Student: The target is the Co2+/Mg2+ efflux protein ApaG from a Marinimicrobia bacterium.

Target sequence: MKNNVIITVKSKYLADKSLPQKSYFLFSYKVNILNKRADSVRLISRYWNIIDGDGNNEDIYGPGVVGQQPWIKKNERFEYTSYCPLKTPIGKMGGAFQMTKDEIEFFDVPILHFELAANQELN

Starting minibinder: QDEKEFIKMMRKVIKAIADMIDDDDDFLDFIQELIEGMSDEQVDMFQRFFRFDMDLPIKKKKKQ

Folding the sequences together gives this model.
Amino acid sequence: MKNNVIITVKSKYLADKSLPQKSYFLFSYKVNILNKRADSVRLISRYWNIIDGDGNNEDIYGPGVVGQQPWIKKNERFEYTSYCPLKTPIGKMGGAFQMTKDEIEFFDVPILHFELAANQELN
Amino acid sequence: QDEKEFIKMMRKVIKAIADMIDDDDDFLDFIQELIEGMSDEQVDMFQRFFRFDMDLPIKKKKKQ
């Protein structure tokens, strides 16, 4: 990535928290943000694009993440877990975080789409 | 009108329960139980609400 803020995401299907018969498939996603810039950055807002297995597309904007707008120092990591229900057993998420180094100028850090998939073996 | 009242009530209930339950598994079990009792329309509304408000303080801890 060219902006020196590296975002990685690991997702997991929560079968025991889901209700397929209600079209409720719950996933967790763990986000890790590594600041490899020379300065501190603050996470201001989030954008998520969510696409389910039927092709339905949603765009979500909100302040911060998990109730926080953290400052992340040089070479520090900020990690959090959140949850996403889908109406289908497969879909994907991606988006961007809006960040700032000085609360005057803002920039987006893209988050490449990652898969949300129920881990089921084919018979 | 009923849709707005449902969302407002759910937001209050979810916030109150999230403040009382520190364990994610217990909180998600509670959500699952709520979903079981919902109509198909209510589940659809709830899922959209849940996705829009992914900022729910499920893992908020008062940690130093």
């Amino acid at each position: 990535m060219k902006n020196n803020v590296i975002i990685t995401v690991k997702s997991k299907y929560l079968a025991d928290k889901s209700l397929p018969q209600k079209s409720y498939f719950l996933f967790s996603y763990k986000v890790n943000i590594l600041n490899k810039r020379a300065d501190s950055v603050r996470l201001i807002s989030r954008y998520w694009n969510i696409i389910d297995g039927d092709g339905n597309n949603e765009d979500i904007y909100g302040p911060g993440v998990v109730g926080q707008q953290p400052w992340i120092k040089k070479n520090e990591r900020f990690e959090y877990t959140s949850y996403c229900p889908l109406k289908t057993p497969i879909g994907k998420m991606g988006g961007a975080f809006q960040m700032t180094k000085d609360e005057i100028e803002f920039f987006d850090v893209p988050i490449l789409h990652f898969e949300l998939a129920a881990n089921q073996e084919l018979n | 009108q009923d849709e707005k009242e449902f969302i407002k009530m759910m937001r209050k209930v979810i916030k109150a329960i999230a403040d009382m339950i520190d364990d994610d598994d217990d909180f998600l079990d509670f959500i699952q139980e709520l979903i079981e009792g919902m109509s198909d329309e209510q589940v659809d509304m709830f899922q959209r609400f849940f996705r829009f408000d992914m900022d729910l303080p499920i893992k908020k801890k008062k940690k130093q």

All structures and outcomes here are computed, with no experiment behind them.

The first trial combines M38T, F52Y and K60R. Binder M38 hydrogen-bonds through its backbone to target K22, F52 grazes target E58 and I60, and K60 has no lasting contact. Is this worth synthesizing for tighter binding?

Tutor: No, it is predicted to bind worse, so the start remains the running best. T38 keeps the backbone bond, Y52 stays peripheral and R60 finds no partner. Binder D40 even gains a salt bridge to target K22, so the contacts don't explain the decline.

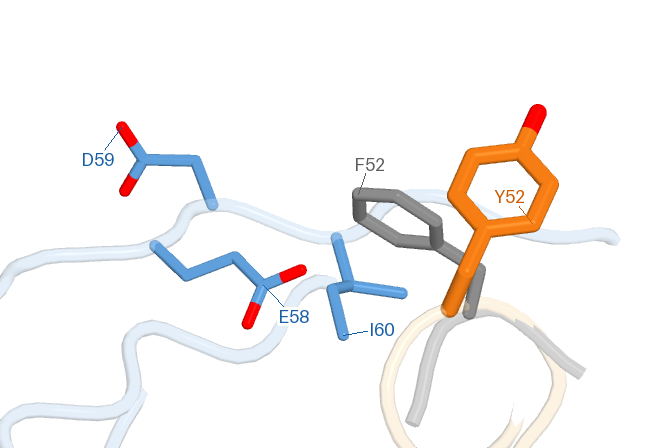
F52Y near target E58, D59 and I60, with the old side chain gray, the new one orange and target residues blue. Dashes in these pictures mark polar contacts in a single prediction; the text goes by what most predictions agree on, which may be fewer bonds.

Student: Which way do D24Y and R51N shift affinity? Binder D24 hydrogen-bonds to target Y83. R51 lies against target I50, forms a salt bridge with E58 and bonds to the P85 backbone.

Tutor: Downward, in the prediction. Y24 still touches target Y83 but loses the hydrogen bond, while the shorter, neutral N51 reaches only target I60. Either loss of polar contacts could be responsible.

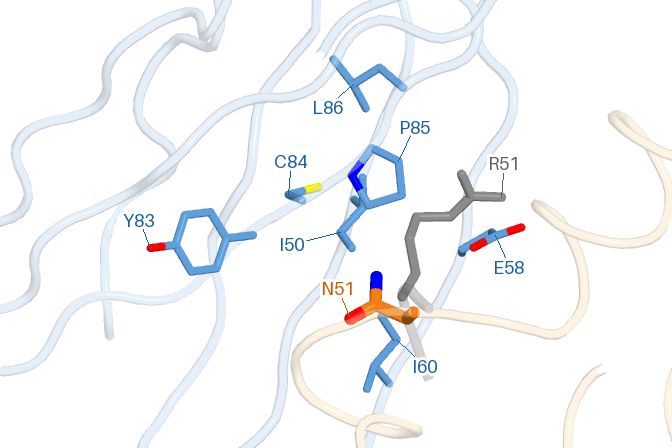
R51N with target I50, E58, I60 and Y83 through L86.

Student: Is D25S tolerated? Binder D25, in helix 2, rests against target K17 and bonds to it through the backbone.

Tutor: Yes, and predicted affinity even improves, making this the running best. S25 keeps the backbone bond and adds a hydrogen bond to K17. A small hydroxyl probably fits that lysine better than the carboxylate, which formed no salt bridge.

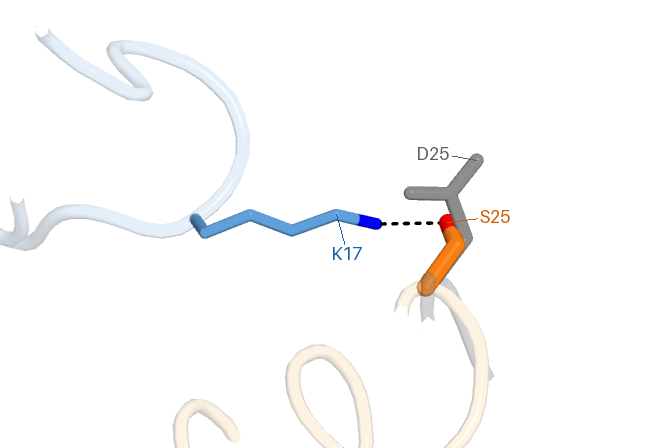
D25S beside target K17.

Student: Judge Q32K with F52S: does binding drop? Binder Q32 bonds to the backbone of target D16 and S18 and lies along K17 and L19. F52 skims target R46 and I60.

Tutor: No, predicted binding climbs, and both substitutions carry forward. K32 loses only the S18 bond, S52 remains marginal, and binder Q47 gains a bond to the target L86 backbone. Lysine may suit the nearby acidic D16, or shedding a little-used aromatic ring may help; the trial cannot separate them.

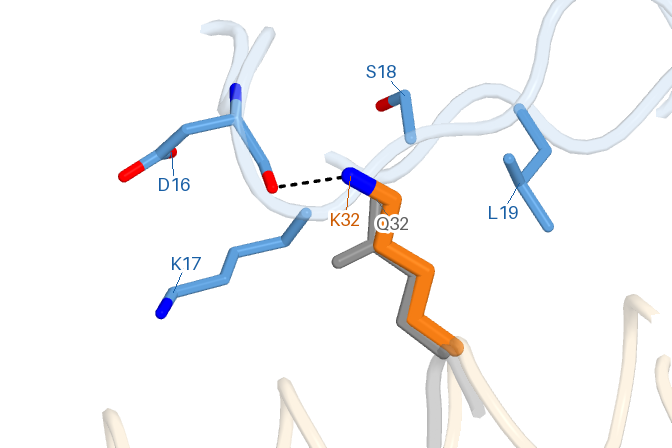
Q32K alongside target D16, K17, S18 and L19.

Student: Are R51Y and K60W worth making? Binder R51 holds target E58 and the P85 backbone while touching I50 and C84. K60 only brushes target Q68.

Tutor: No, the model expects weaker binding. Y51 keeps the P85 bond and much of the packing but cannot form the salt bridge, and W60 merely grazes target Y83. As with R51N, losing the charge pair is a plausible cause, though neither substitution appears alone.

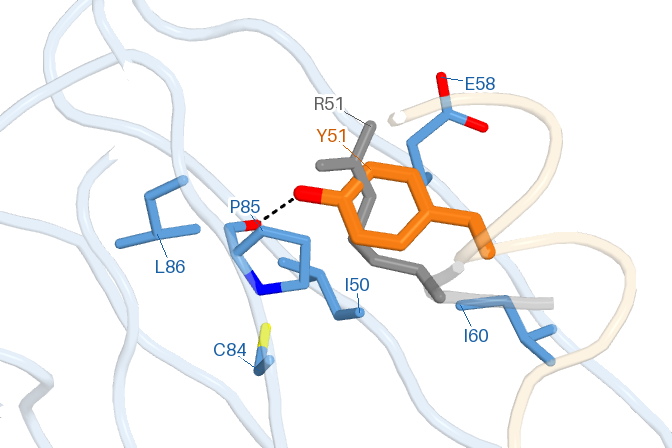
R51Y among target I50, E58, I60, C84, P85 and L86.

Student: Predict the direction for F50L and D55E. Binder F50 sits against target L26, Y83 and P85, and D55 bonds to the backbone of target V66 and G67.

Tutor: Neither direction; affinity is likely unchanged, so neither is kept. L50 touches only P85. E55 gives up the G67 bond but forms a salt bridge with target R46. Gains and losses may cancel.

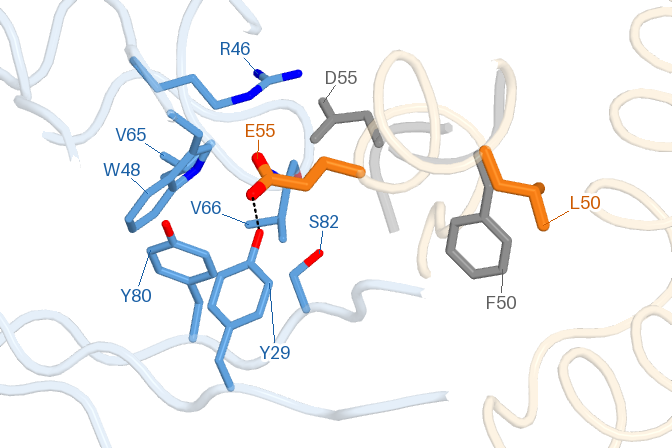
D55E and F50L, shown with target Y29, R46, W48, V65, V66, Y80 and S82.

Student: Is K32R tolerated? Binder K32 bonds to the target D16 backbone and lies along K17 and L19.

Tutor: Yes, with predicted affinity unchanged, and lysine stays. R32 retains the packing and bonds to the S18 backbone instead. Either long, positive side chain apparently serves.

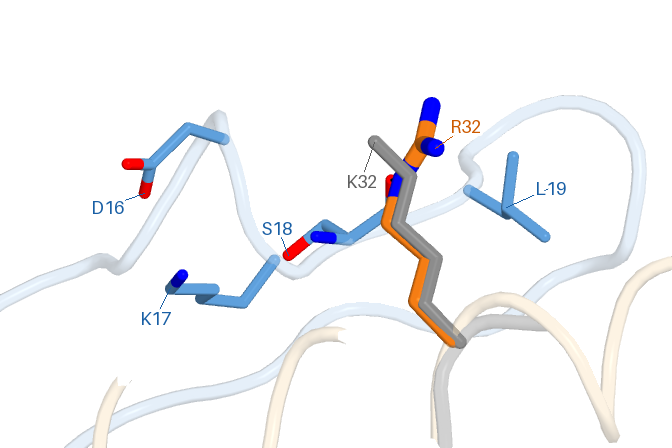
K32R next to target D16, K17, S18 and L19.

Student: Does binding drop with L28W, Q47Y and F50M? Binder L28 nestles against target K17, L26 and Y83. Q47 bonds to the backbone of target S23 and L86 and touches Y24 and P85. F50 contacts target L26, Y83 and P85.

Tutor: Yes, predicted binding drops sharply. W28 keeps the same neighbors, Y47 abandons S23 and Y24 for target P85 through K87, and M50 retains only P85. Binder R51 also loses packing against target C84 and P85. F50L shed the same contacts as F50M without a net penalty, so I suspect the bulky new rings distort the fit.

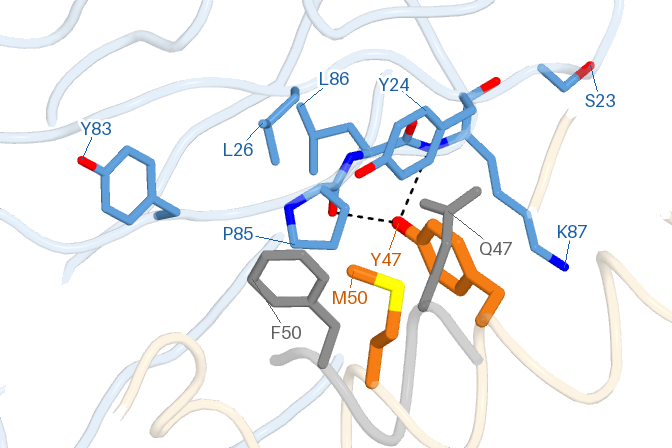
Q47Y and F50M with target S23, Y24, L26, Y83, P85, L86 and K87.

Student: Would I21T, L28F and I35V be worth synthesizing? Binder I21 makes no regular contact, L28 meets target K17, L26 and Y83, and I35 meets target L19, K22 and Y24.

Tutor: Yes, predicted binding improves, and this becomes the running best. T21 stays off the target, F28 keeps leucine's partners, and V35 lets go of K22. Binder M54 gains packing against target W48, I50 and C84, though some contacts elsewhere fade. Phenylalanine may fill its largely hydrophobic site better, but the credit belongs to the group.

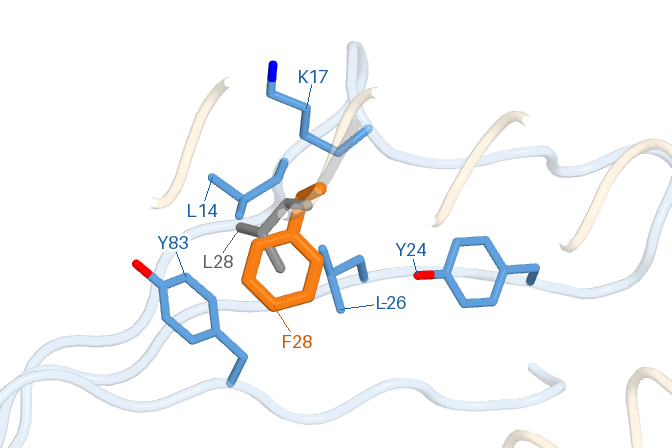
L28F amid target L14, K17, Y24, L26 and Y83.

Student: Which way does E36K move affinity? Binder E36 lightly touches target L19 and K22.

Tutor: Probably neither way, and it is not kept. K36 settles against L19, but reversing the charge seems to matter little at this edge.

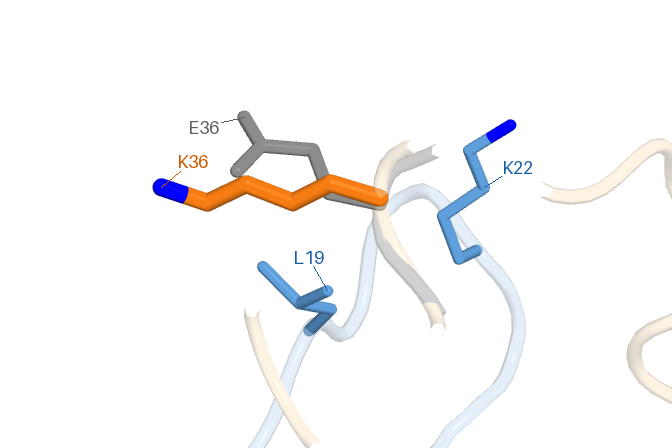
E36K near target L19 and K22.

Student: Is E36K tolerated together with L56Q and K59P? Besides E36's light contacts, binder L56 grazes target R46 and V66, while K59 has no stable partner.

Tutor: Yes, predicted affinity is level, so the running best stands. K36 again meets target L19, Q56 leans on R46 and bonds to the P63 backbone, and P59 stays clear. These peripheral gains seem to add little.

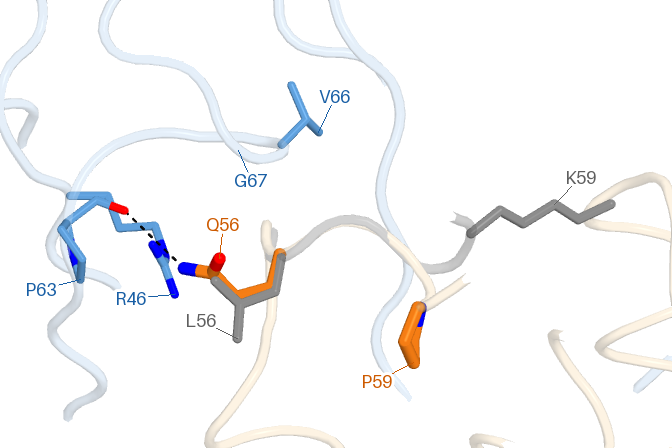
L56Q and K59P, shown with target R46, P63, V66 and G67.

Student: Does binding drop with K59P alone, replacing that unengaged loop lysine?

Tutor: No, it is predicted to hold steady, and K59 stays. Proline makes no contact either. Binder M54 loses packing against target I50, C84 and M93, suggesting those particular contacts are dispensable.

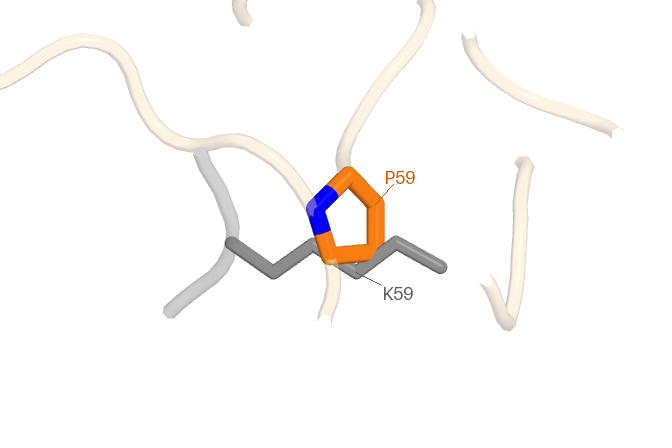
K59P, with no target residue close enough to draw.

Student: Is L56Q alone worth making, given leucine's faint contact with target R46 and V66?

Tutor: Probably not; predicted binding looks unchanged. Q56 only brushes target R46, P63, V66 and G67. Without its companions it lacks the P63 bond, which therefore looks unreliable.

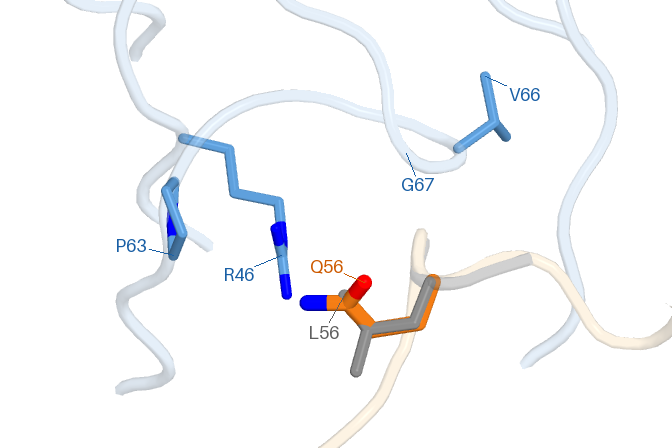
L56Q near target R46, P63, V66 and G67.

Student: Predict the direction for I14G with K62Q. Neither binder I14, in helix 1, nor K62, in the tail, consistently touches the target.

Tutor: Steeply downward, by the prediction. Neither new residue touches the target, so contacts offer no explanation. Glycine favors helices poorly and removes a hydrophobic side chain, so I14G may undermine the binder's fold, although it is not isolated here.

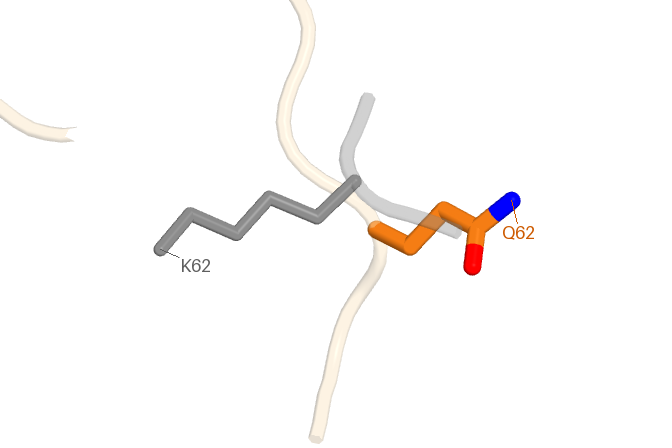
K62Q, with no target residue within drawing range.

Student: Are E36K, F50I and L56Q tolerated together? Binder F50 now rests on target Y83 and P85, while E36 skims target L19 and K22, and L56 skims R46 and V66.

Tutor: Yes, with no predicted change, and none carries forward. Binder I50 keeps only target P85, K36 meets L19, and Q56 touches R46 and bonds to the P63 backbone. The ring at binder position 50 again seems replaceable, at least in combination.

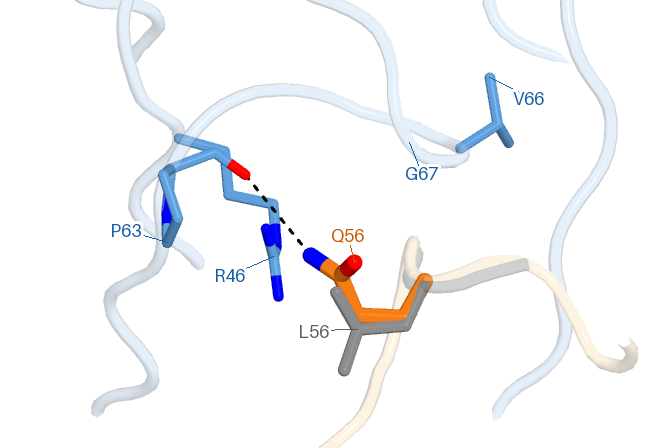
L56Q beside target R46, P63, V66 and G67.

Student: Judge E36L, at the glutamate that brushes target L19 and K22. Does binding drop?

Tutor: No, it holds steady in the model, and E36 stays. L36 lies against target L19, while binder F50 loses touch with target Y83. Acidic, basic and hydrophobic residues fare alike here, so the position probably contributes little.

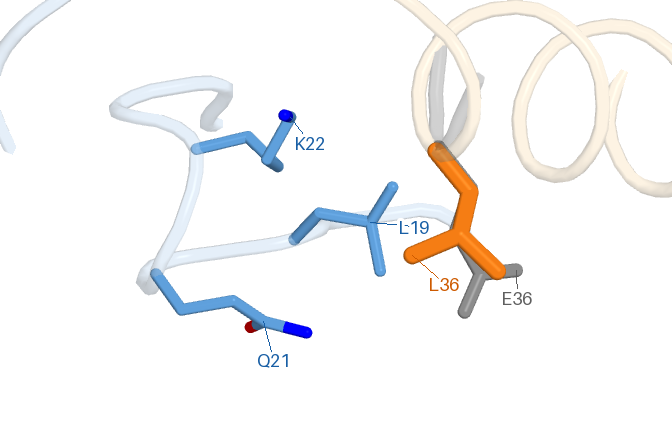
E36L near target L19, Q21 and K22.

Student: Are D44R and D53Q worth synthesizing? Binder D44 forms a salt bridge with target K87, and D53 grazes target R46.

Tutor: Probably not; predicted binding is about the same. Neither new residue holds on to the target. The K87 bridge may be worth little, as is common for solvent-exposed charge pairs.

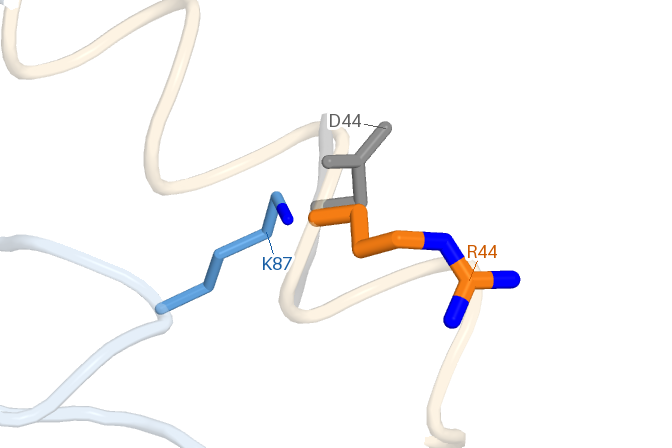
D44R beside target K87.

Student: Which design is best overall?

Tutor: The one carrying I21T, D25S, L28F, Q32K, I35V and F52S. It is predicted to bind far better than the start, with a confidently modelled interface.

Final sequence: QDEKEFIKMMRKVIKAIADMTDDDSDFFDFIKELVEGMSDEQVDMFQRFFRSDMDLPIKKKKKQ

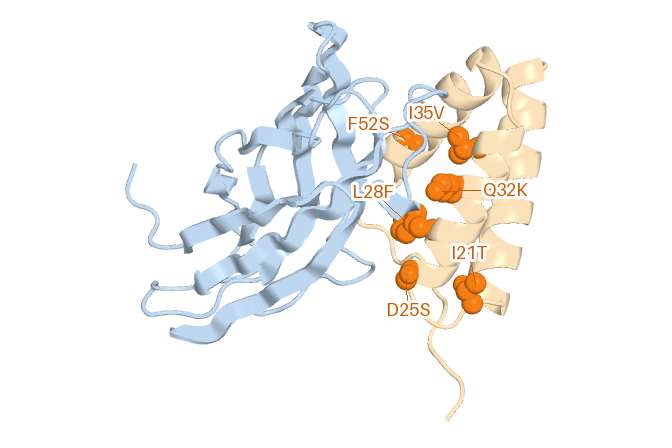
The final complex, with the target pale blue, the binder pale orange and side chains that differ from the start as orange spheres.

Student: What does this target want from a binder?

Tutor: In binder helix 2, the predictions favor polar residues around target K17: a small hydroxyl at 25, the only gain traced to a single substitution, an acid at 29, and lysine or arginine at 32. They also favor D24 bonding to target Y83, phenylalanine at 28 against target L26 and Y83, and a compact hydrophobic residue at 35 against target L19 and Y24.

In helix 3, they favor glutamine at 47 to bond with the target backbone, a hydrophobic residue at 50 over target P85, and arginine at 51 to pair with target E58. In the following loop, binder M54 lies against target Y29 and W48, while an acid at 55 pairs with target R46.

Binder positions 36, 44, 53, 56 and 59 look permissive. The predictions argue against replacing R51, putting tryptophan at 28 alongside tyrosine at 47, or placing glycine at 14, though each warning comes from combined substitutions.